# Changing a minibinder against a 2Fe-2S ferredoxin domain

The starting design was a 72-residue minibinder that sat with its second and third helices, and the loop between them, against a 2Fe-2S ferredoxin-type domain-containing protein from Pseudomonadota. Every structure and binding outcome here came from prediction, and none was measured.

The target sequence: MPEVRVKGRDGTEQVLDAAEGTQLMETLRDSGLGVDGTCGGACSCGTCHVYVSAEWSARLPAKSEDEAMMLEALAEYVPLREGSRLSCQIRLEREVSGIVVEVAPAVE

The starting binder: SIFEKLKKAIEELENGGNPKELLKEFMRLNDEVVRQLGSFSFANDPKYSDEQKEIMKRFMISMIRVIALARQ

The two are predicted to dock like this:
């Protein structure tokens, strides 16, 4: 099972086990970390925003133009960082096991 | 059409509609887009016109705003 190393909004660190081939958002949402997944993973709401570590960011596929557009719009509400991604756009394959992320602030 | 529904929901937000009720409507329309069109992956899809792409983009941006307003 792919592992996810996550720092929550309160600074707590956890290692989560995920089902291979699922969206990272689903694992975060189901673990009670405040990731709402309001659009159900459709890349249309920004509630699944995370910061991926620099090391892991370099190993992920490039953002689609749709994801990049959502992040640009999201910047009005939450701070973006270099590792900003929408976690619904990250598939948990064995190649990304051990991915390190921080849950971004909520959209408010 | 679905695009007409998206445009109307955006207008309701712009006209100061109730954010909590609009969030419910936005979520329902989001599900309808996924059901009818498969996803919001449209930026490089030639089957959508420029107008359709603009409506989808405005809806996605508006969804972020509706969520923020509903949480106030």
């Amino acid at each position: 099972m792919p592992e996810v190393r996550v720092k929550g909004r309160d600074g707590t660190e956890q290692v989560l086990d995920a089902a291979e081939g699922t969206q990272l958002m689903e694992t975060l949402r189901d673990s009670g970390l405040g990731v709402d997944g309001t659009c159900g993973g459709a890349c249309s709401c920004g509630t699944c925003h995370v910061y991926v570590s620099a090391e892991w960011s370099a190993r992920l596929p490039a953002k689609s133009e749709d994801e990049a557009m959502m992040l640009e719009a999201l910047a009005e509400y939450v701070p973006l960082r270099e590792g900003s991604r929408l976690s619904c756009q990250i598939r948990l394959e064995r190649e990304v096991s051990g991915i390190v992320v921080e849950v971004a602030p909520a959209v408010e | 059409s679905i695009f007409e529904k998206l445009k109307k929901a955006i207008e309701e937000l712009e006209n100061g509609g109730n954010p909590k009720e609009l969030l419910k409507e936005f979520m329902r329309l989001n599900d309808e887009v996924v059901r009818q069109l498969g996803s919001f992956s449209f930026a490089n899809d030639p089957k959508y016109s420029d107008e359709q792409k603009e409506i989808m983009k405005r809806f996605m941006i508006s969804m972020i705003r509706v969520i923020a307003l509903a949480r106030q």

On the binder's helix 2, Met27 rested on target Thr38, and Asn30 hydrogen-bonded to target Cys39 and Ser44. In the binder's loop, Phe40 covered target Ala42 and Ser44, while Phe42, Ala43 and Asn44 met the helical residues Glu65, Asp66 and Met69 of the target. Helix 3 laid Met60, Met63, Ile64, Ile67 and Ala68 across a largely nonpolar target surface, and its Arg71 formed a salt bridge with target Asp36. This design was the first lead, and each variant was made from the current lead and compared with it.

## A43V, M63N and I64T

The first variant combined A43V in the loop with M63N and I64T in helix 3, and predicted affinity fell sharply. Binder Ile64 had touched target Met70, Ala73, Leu74 and Tyr77. In a shifted pose, Thr64 and Asn63 instead hydrogen-bonded to the target backbone at Gly46 and Ser44, respectively, while position 43 left target Glu65 and Asp66 for Met69. The new polar contacts apparently could not make up for the lost arrangement.

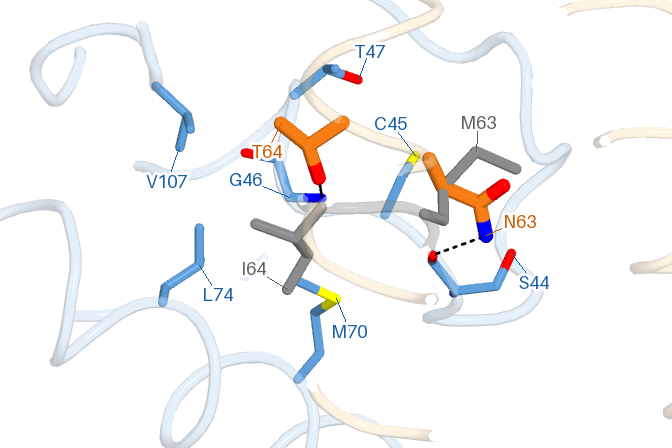
I64T and M63N near target Ser44, Cys45, Gly46 and Met70, with old side chains gray, new ones orange and target residues blue. These views use one predicted model apiece and draw its polar contacts as dashes; only those that persist from model to model count as bonds in the text.

## S39P

The loop change S39P was predicted to boost binding. Binder Ser39 had made no lasting contact, and proline only grazed target Ala42, but the neighboring binder Phe40 gained a backbone-to-backbone hydrogen bond with that alanine. Proline restricts the backbone, so it may have held the loop in a suitable shape. This variant became the current lead.

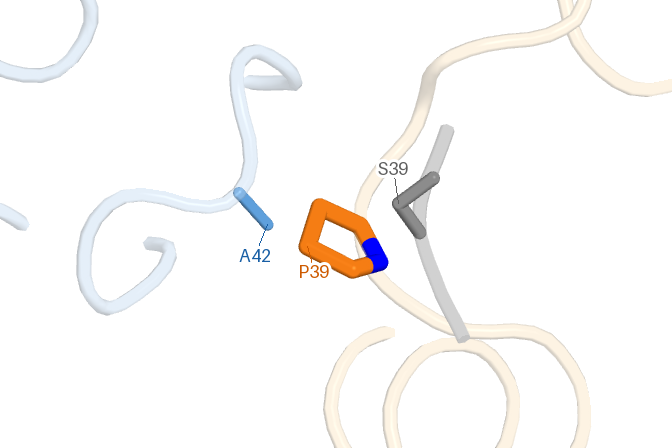
S39P beside target Ala42.

## M27I

With M27I in helix 2, computed binding was essentially unchanged. Isoleucine lay against target Thr38 just as methionine had, suggesting that either nonpolar side chain could cover the threonine. The current lead kept Met27.

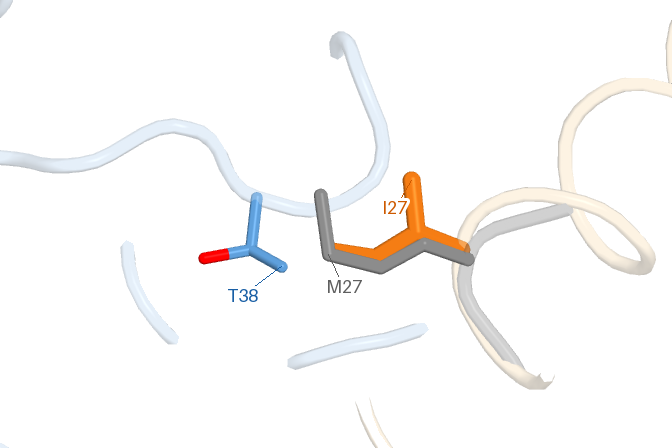
M27I beside target Thr38.

## F40R, A43T and K57E

Together, F40R and A43T in the loop and K57E in helix 3 were computed to be strongly unfavorable. Binder Phe40 had covered target Ala42 and Ser44; arginine gave up that packing and the backbone hydrogen bond, merely brushing target Asp66. Binder Thr43 still met target Glu65 and Asp66, and Glu57 still lay on target Met69. Losing the aromatic ring was a plausible cause, though these changes were not separated.

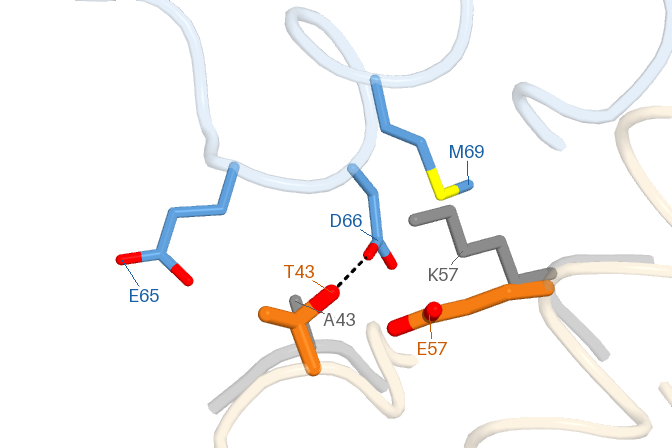
A43T and K57E with target Glu65, Asp66 and Met69.

## N30H, S41K and A43S

Computed binding went down when N30H in helix 2 was joined by S41K and A43S in the loop. Binder His30 kept the hydrogen bond to target Ser44 but lost asparagine's bond to the target Cys39 backbone. Binder Lys41 hardly reached target Asp66, while Ser43 added a hydrogen bond to it. The backbone bond from binder Phe40 to target Ala42 also disappeared, so the losses may have outweighed the addition.

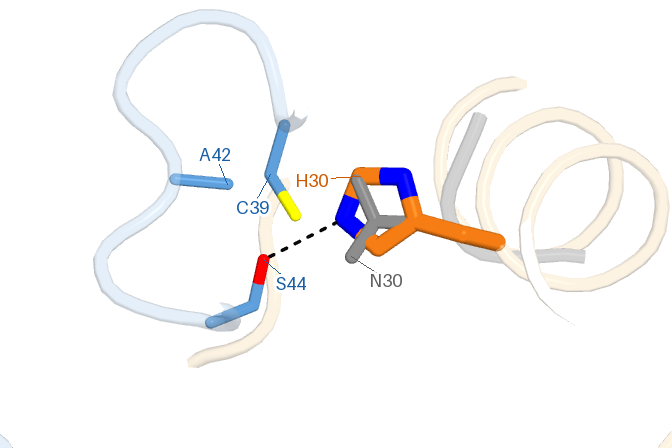
N30H with target Cys39, Ala42 and Ser44.

## M27I, I61E and I64V

M27I returned alongside I61E and I64V in helix 3, and predicted affinity rose. Binder Val64, a carbon smaller than isoleucine, kept target Met70, Leu74 and Tyr77 but let go of Ala73. Binder Ile27 stayed on target Thr38, and Glu61, like its predecessor, only skimmed target Ala73. Binder Phe40 also picked up target Cys43. Valine may have fitted the nonpolar patch more comfortably, but this variant alone could not assign the credit. All three changes were carried forward.

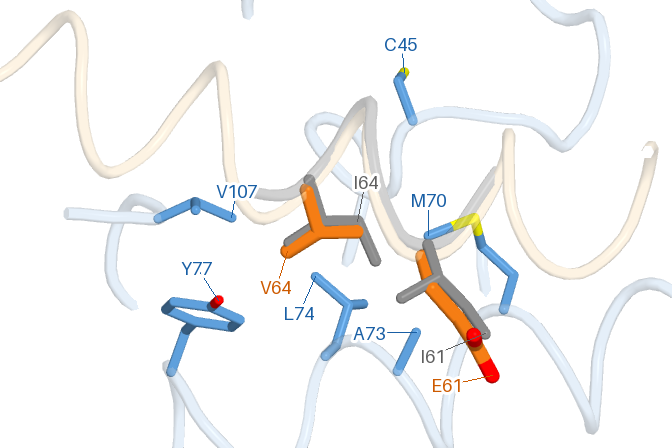
I64V and I61E with target Met70, Ala73, Leu74 and Tyr77.

## I27R, I67F and Q72A

The variant carrying I27R, I67F and Q72A was far inferior by the score. No reliable pose emerged, so its contacts could not be read. In the current lead, binder Ile27 and Ile67 both touched target Thr38, and Ile67 also reached target Thr47 and Val107; the binder's terminal Gln72 had no stable partner. A charge or a bulky ring near Thr38 may have disrupted that fit.

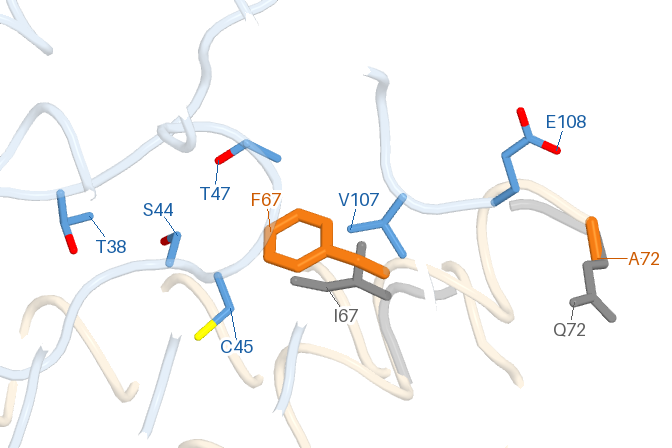
I67F and Q72A with target Thr38, Thr47, Val107 and Glu108.

## A68G

A68G, late in helix 3, was predicted to diminish binding. The alanine had nestled against target Tyr77 and Glu108, whereas glycine made only glancing contact with target Val107 and Glu108. Even a methyl group seemed to matter here, and glycine's flexibility may also have loosened the helix.

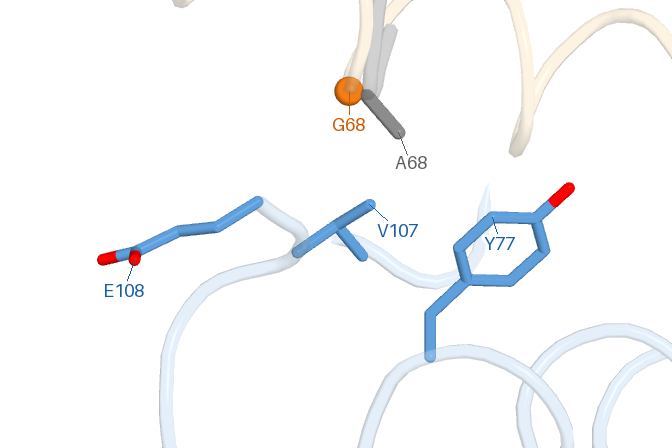
A68G with target Tyr77, Val107 and Glu108.

## R71H

R71H, at the end of helix 3, left predicted affinity about level. Arginine had formed a salt bridge with target Asp36 and a hydrogen bond to the target Val107 backbone; histidine lost both and scarcely reached Val107. Those bonds apparently contributed little overall, perhaps because water competes well for such polar groups. The current lead kept Arg71.

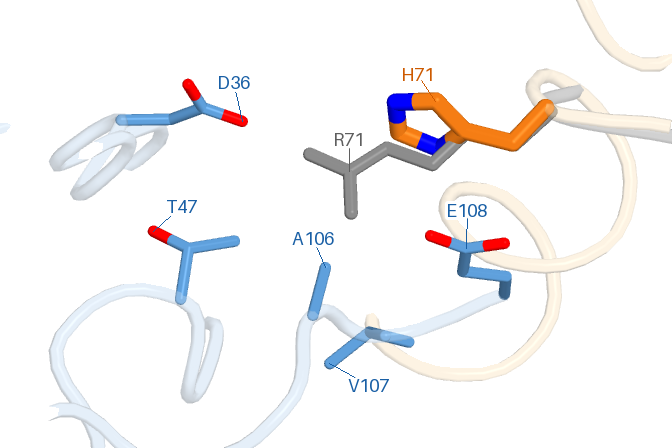
R71H with target Asp36, Ala106, Val107 and Glu108.

## F42L, A43G and M63E

With F42L and A43G in the loop and M63E in helix 3, computed binding went down steeply, and the binder could not be placed with confidence. Binder Phe42 and Ala43 had offered backbone hydrogen bonds to target Asp66 while touching target Met69 and Glu65, and Met63 had covered target Cys45. A more flexible loop, a charge against the cysteine, or both could have been responsible.

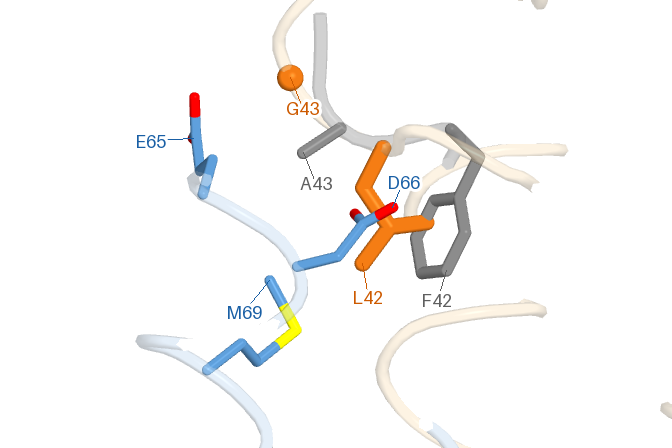
F42L and A43G with target Glu65, Asp66 and Met69.

## S41K, N44I and V64I

The combination of S41K, N44I and V64I was computed to be unfavorable. In the binder's loop, Lys41 remained on the fringe of target Asp66, and Ile44 replaced a hydrogen bond to target Glu65 with simple packing. In helix 3, Ile64 regained target Ala73. Binder Phe42 lost its hold on target Met69, but the contacts did not single out one change as the cause.

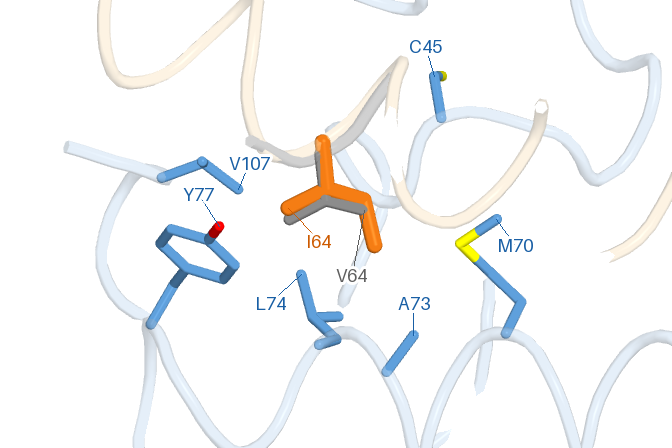
V64I with target Met70, Ala73, Leu74 and Tyr77.

## S41N

The variant with the loop change S41N was superior by the score. Asparagine, like serine, only brushed target Asp66, so the contacts did not explain the gain. An effect on loop shape was possible, since asparagine often suits turns. The change joined the current lead.

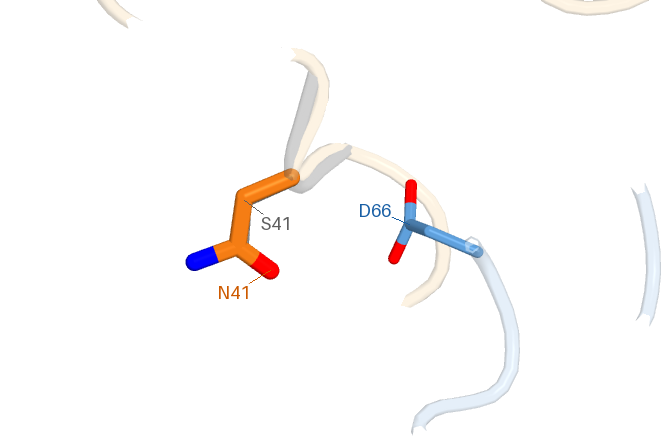
S41N beside target Asp66.

## N30L

Predicted affinity fell a long way with N30L in helix 2. Leucine is close to asparagine in size and still touched target Cys39 and Ser44, but its side chain could hydrogen-bond to neither. The binder's loop suffered too: Pro39 lost contact with target Ala42, and Phe40 lost its backbone bond to that residue and its packing on target Ser44. The amide probably helped position this whole region.

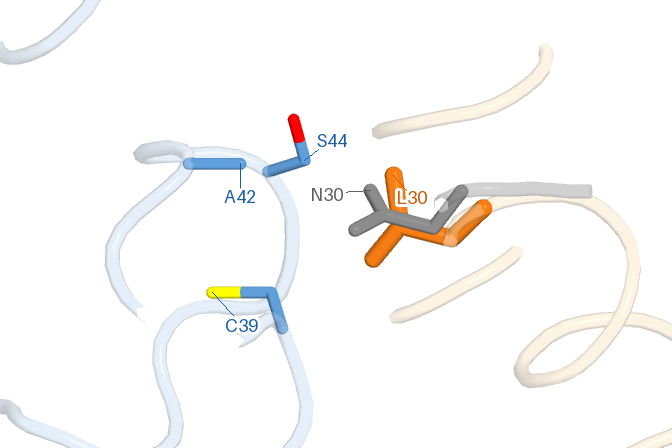
N30L with target Cys39, Ala42 and Ser44.

## N44K

The loop change N44K was computed to be roughly neutral. Lysine leaned on target Glu65 where asparagine had hydrogen-bonded to it, and no salt bridge appeared despite the opposite charges. That hydrogen bond therefore seemed dispensable, though the current lead retained Asn44.

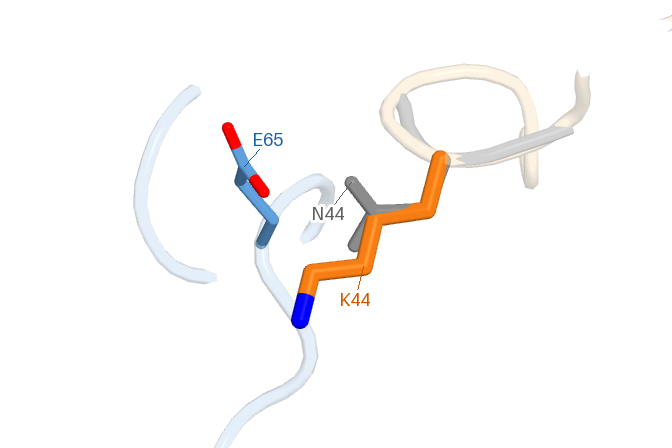
N44K beside target Glu65.

## V64I

On its own, V64I was predicted to diminish binding. Isoleucine added target Ala73 to valine's contacts with Met70, Leu74 and Tyr77, but binder Glu61 lost Ala73, and binder Pro39 lost target Ala42. The extra carbon may have nudged helix 3 out of its preferred seat. This isolated reversal supported a role for valine in the earlier three-change gain.

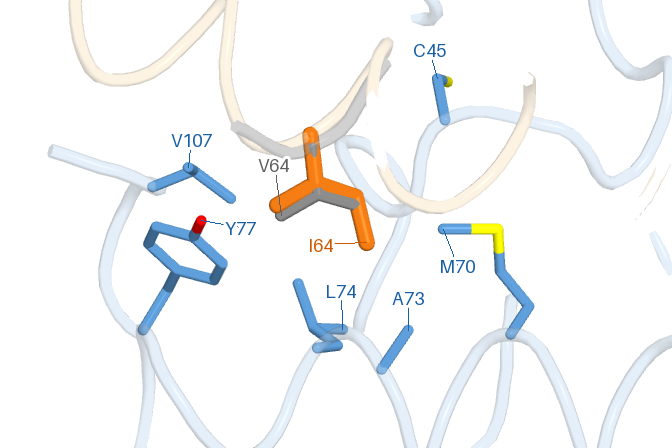
V64I among target Cys45, Met70, Ala73, Leu74, Tyr77 and Val107.

## M63E

Made alone, M63E in helix 3 was computed to be highly unfavorable. Glutamate still lay against target Cys45, as methionine had, although binder Pro39 slipped off target Ala42. The likely cost was chemical, since a carboxylate is hard to strip of water without a compensating partner. This change could also have accounted for much of the earlier loss with F42L and A43G.

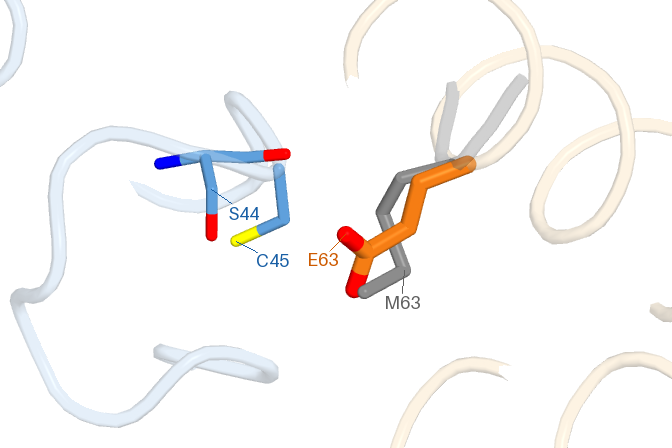
M63E with target Ser44 and Cys45.

## M63W

At the same position, M63W sent computed binding far down. Tryptophan spread beyond target Cys45 to Thr38 and Ser44, but binder Val64 traded target Met70 for Ala73 and Val107, and binder Pro39 and Glu61 lost their packing. The large ring probably crowded the site and displaced its neighbors, so touching more of the target brought no benefit.

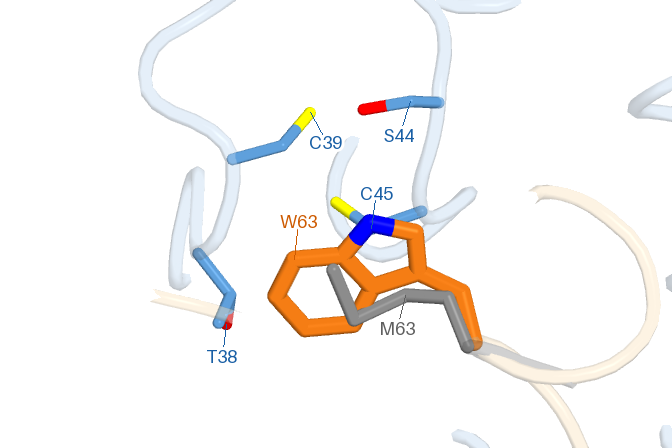
M63W with target Thr38, Cys39, Ser44 and Cys45.

## N30Y

N30Y in helix 2 was markedly inferior by the score and yielded no dependable pose. Asparagine had fitted against target Cys39 and Ser44 and bonded to both. Tyrosine was presumably too large, with its hydroxyl too far out to reproduce that geometry.

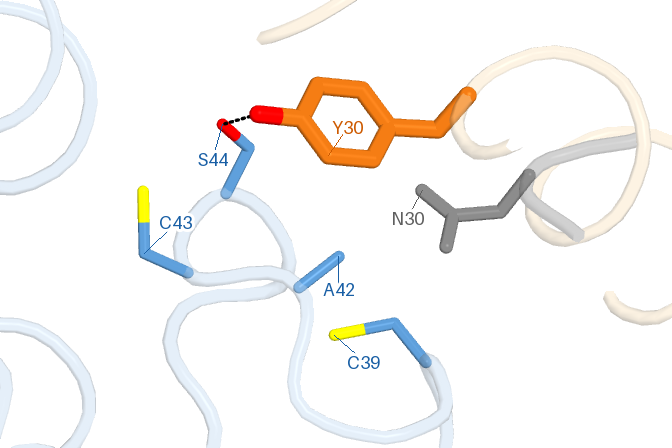
N30Y with target Cys39, Ala42, Cys43 and Ser44.

## The design with M27I, S39P, S41N, I61E and I64V

The best design overall was the lead established by S41N, which also carried M27I, S39P, I61E and I64V. It was far superior to the starting design by the score, and its interface was predicted with confidence.

The final sequence: SIFEKLKKAIEELENGGNPKELLKEFIRLNDEVVRQLGPFNFANDPKYSDEQKEIMKRFMESMVRVIALARQ

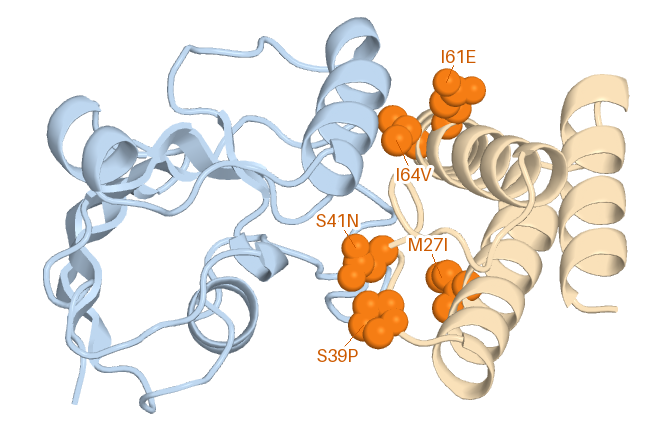
The whole final complex, with the target pale blue, the binder pale orange and side chains that differ from the start as orange spheres.

## What this target wanted from a binder

Against the target loop around Cys39, Ser44 and Cys45, the predictions favored a close match in both size and chemistry. Binder position 30 did best with asparagine's compact hydrogen-bonding amide, and position 63 with flexible, uncharged methionine. Against the target helix bearing Met70, Leu74 and Tyr77, they favored small nonpolar groups: valine over isoleucine at binder position 64, and alanine over glycine at 68.

In the binder's loop, the predictions favored Pro39 and Asn41, possibly for their effects on shape. Binder Phe40, Phe42 and Ala43 supplied packing and backbone hydrogen bonds, and Ile67 covered target Thr38 and Val107. These looked worth keeping, although they were changed only in combinations, and binder Met60, on target Ser44 and Met70, was never varied. There was more freedom at binder positions 27, 44 and 71, which accepted isoleucine, lysine and histidine, respectively, with little computed effect.

The clearest things to avoid, by these predictions, were a nonpolar or bulky replacement for binder Asn30, a negative charge or large ring in place of Met63, extra bulk at 64 and glycine at 68.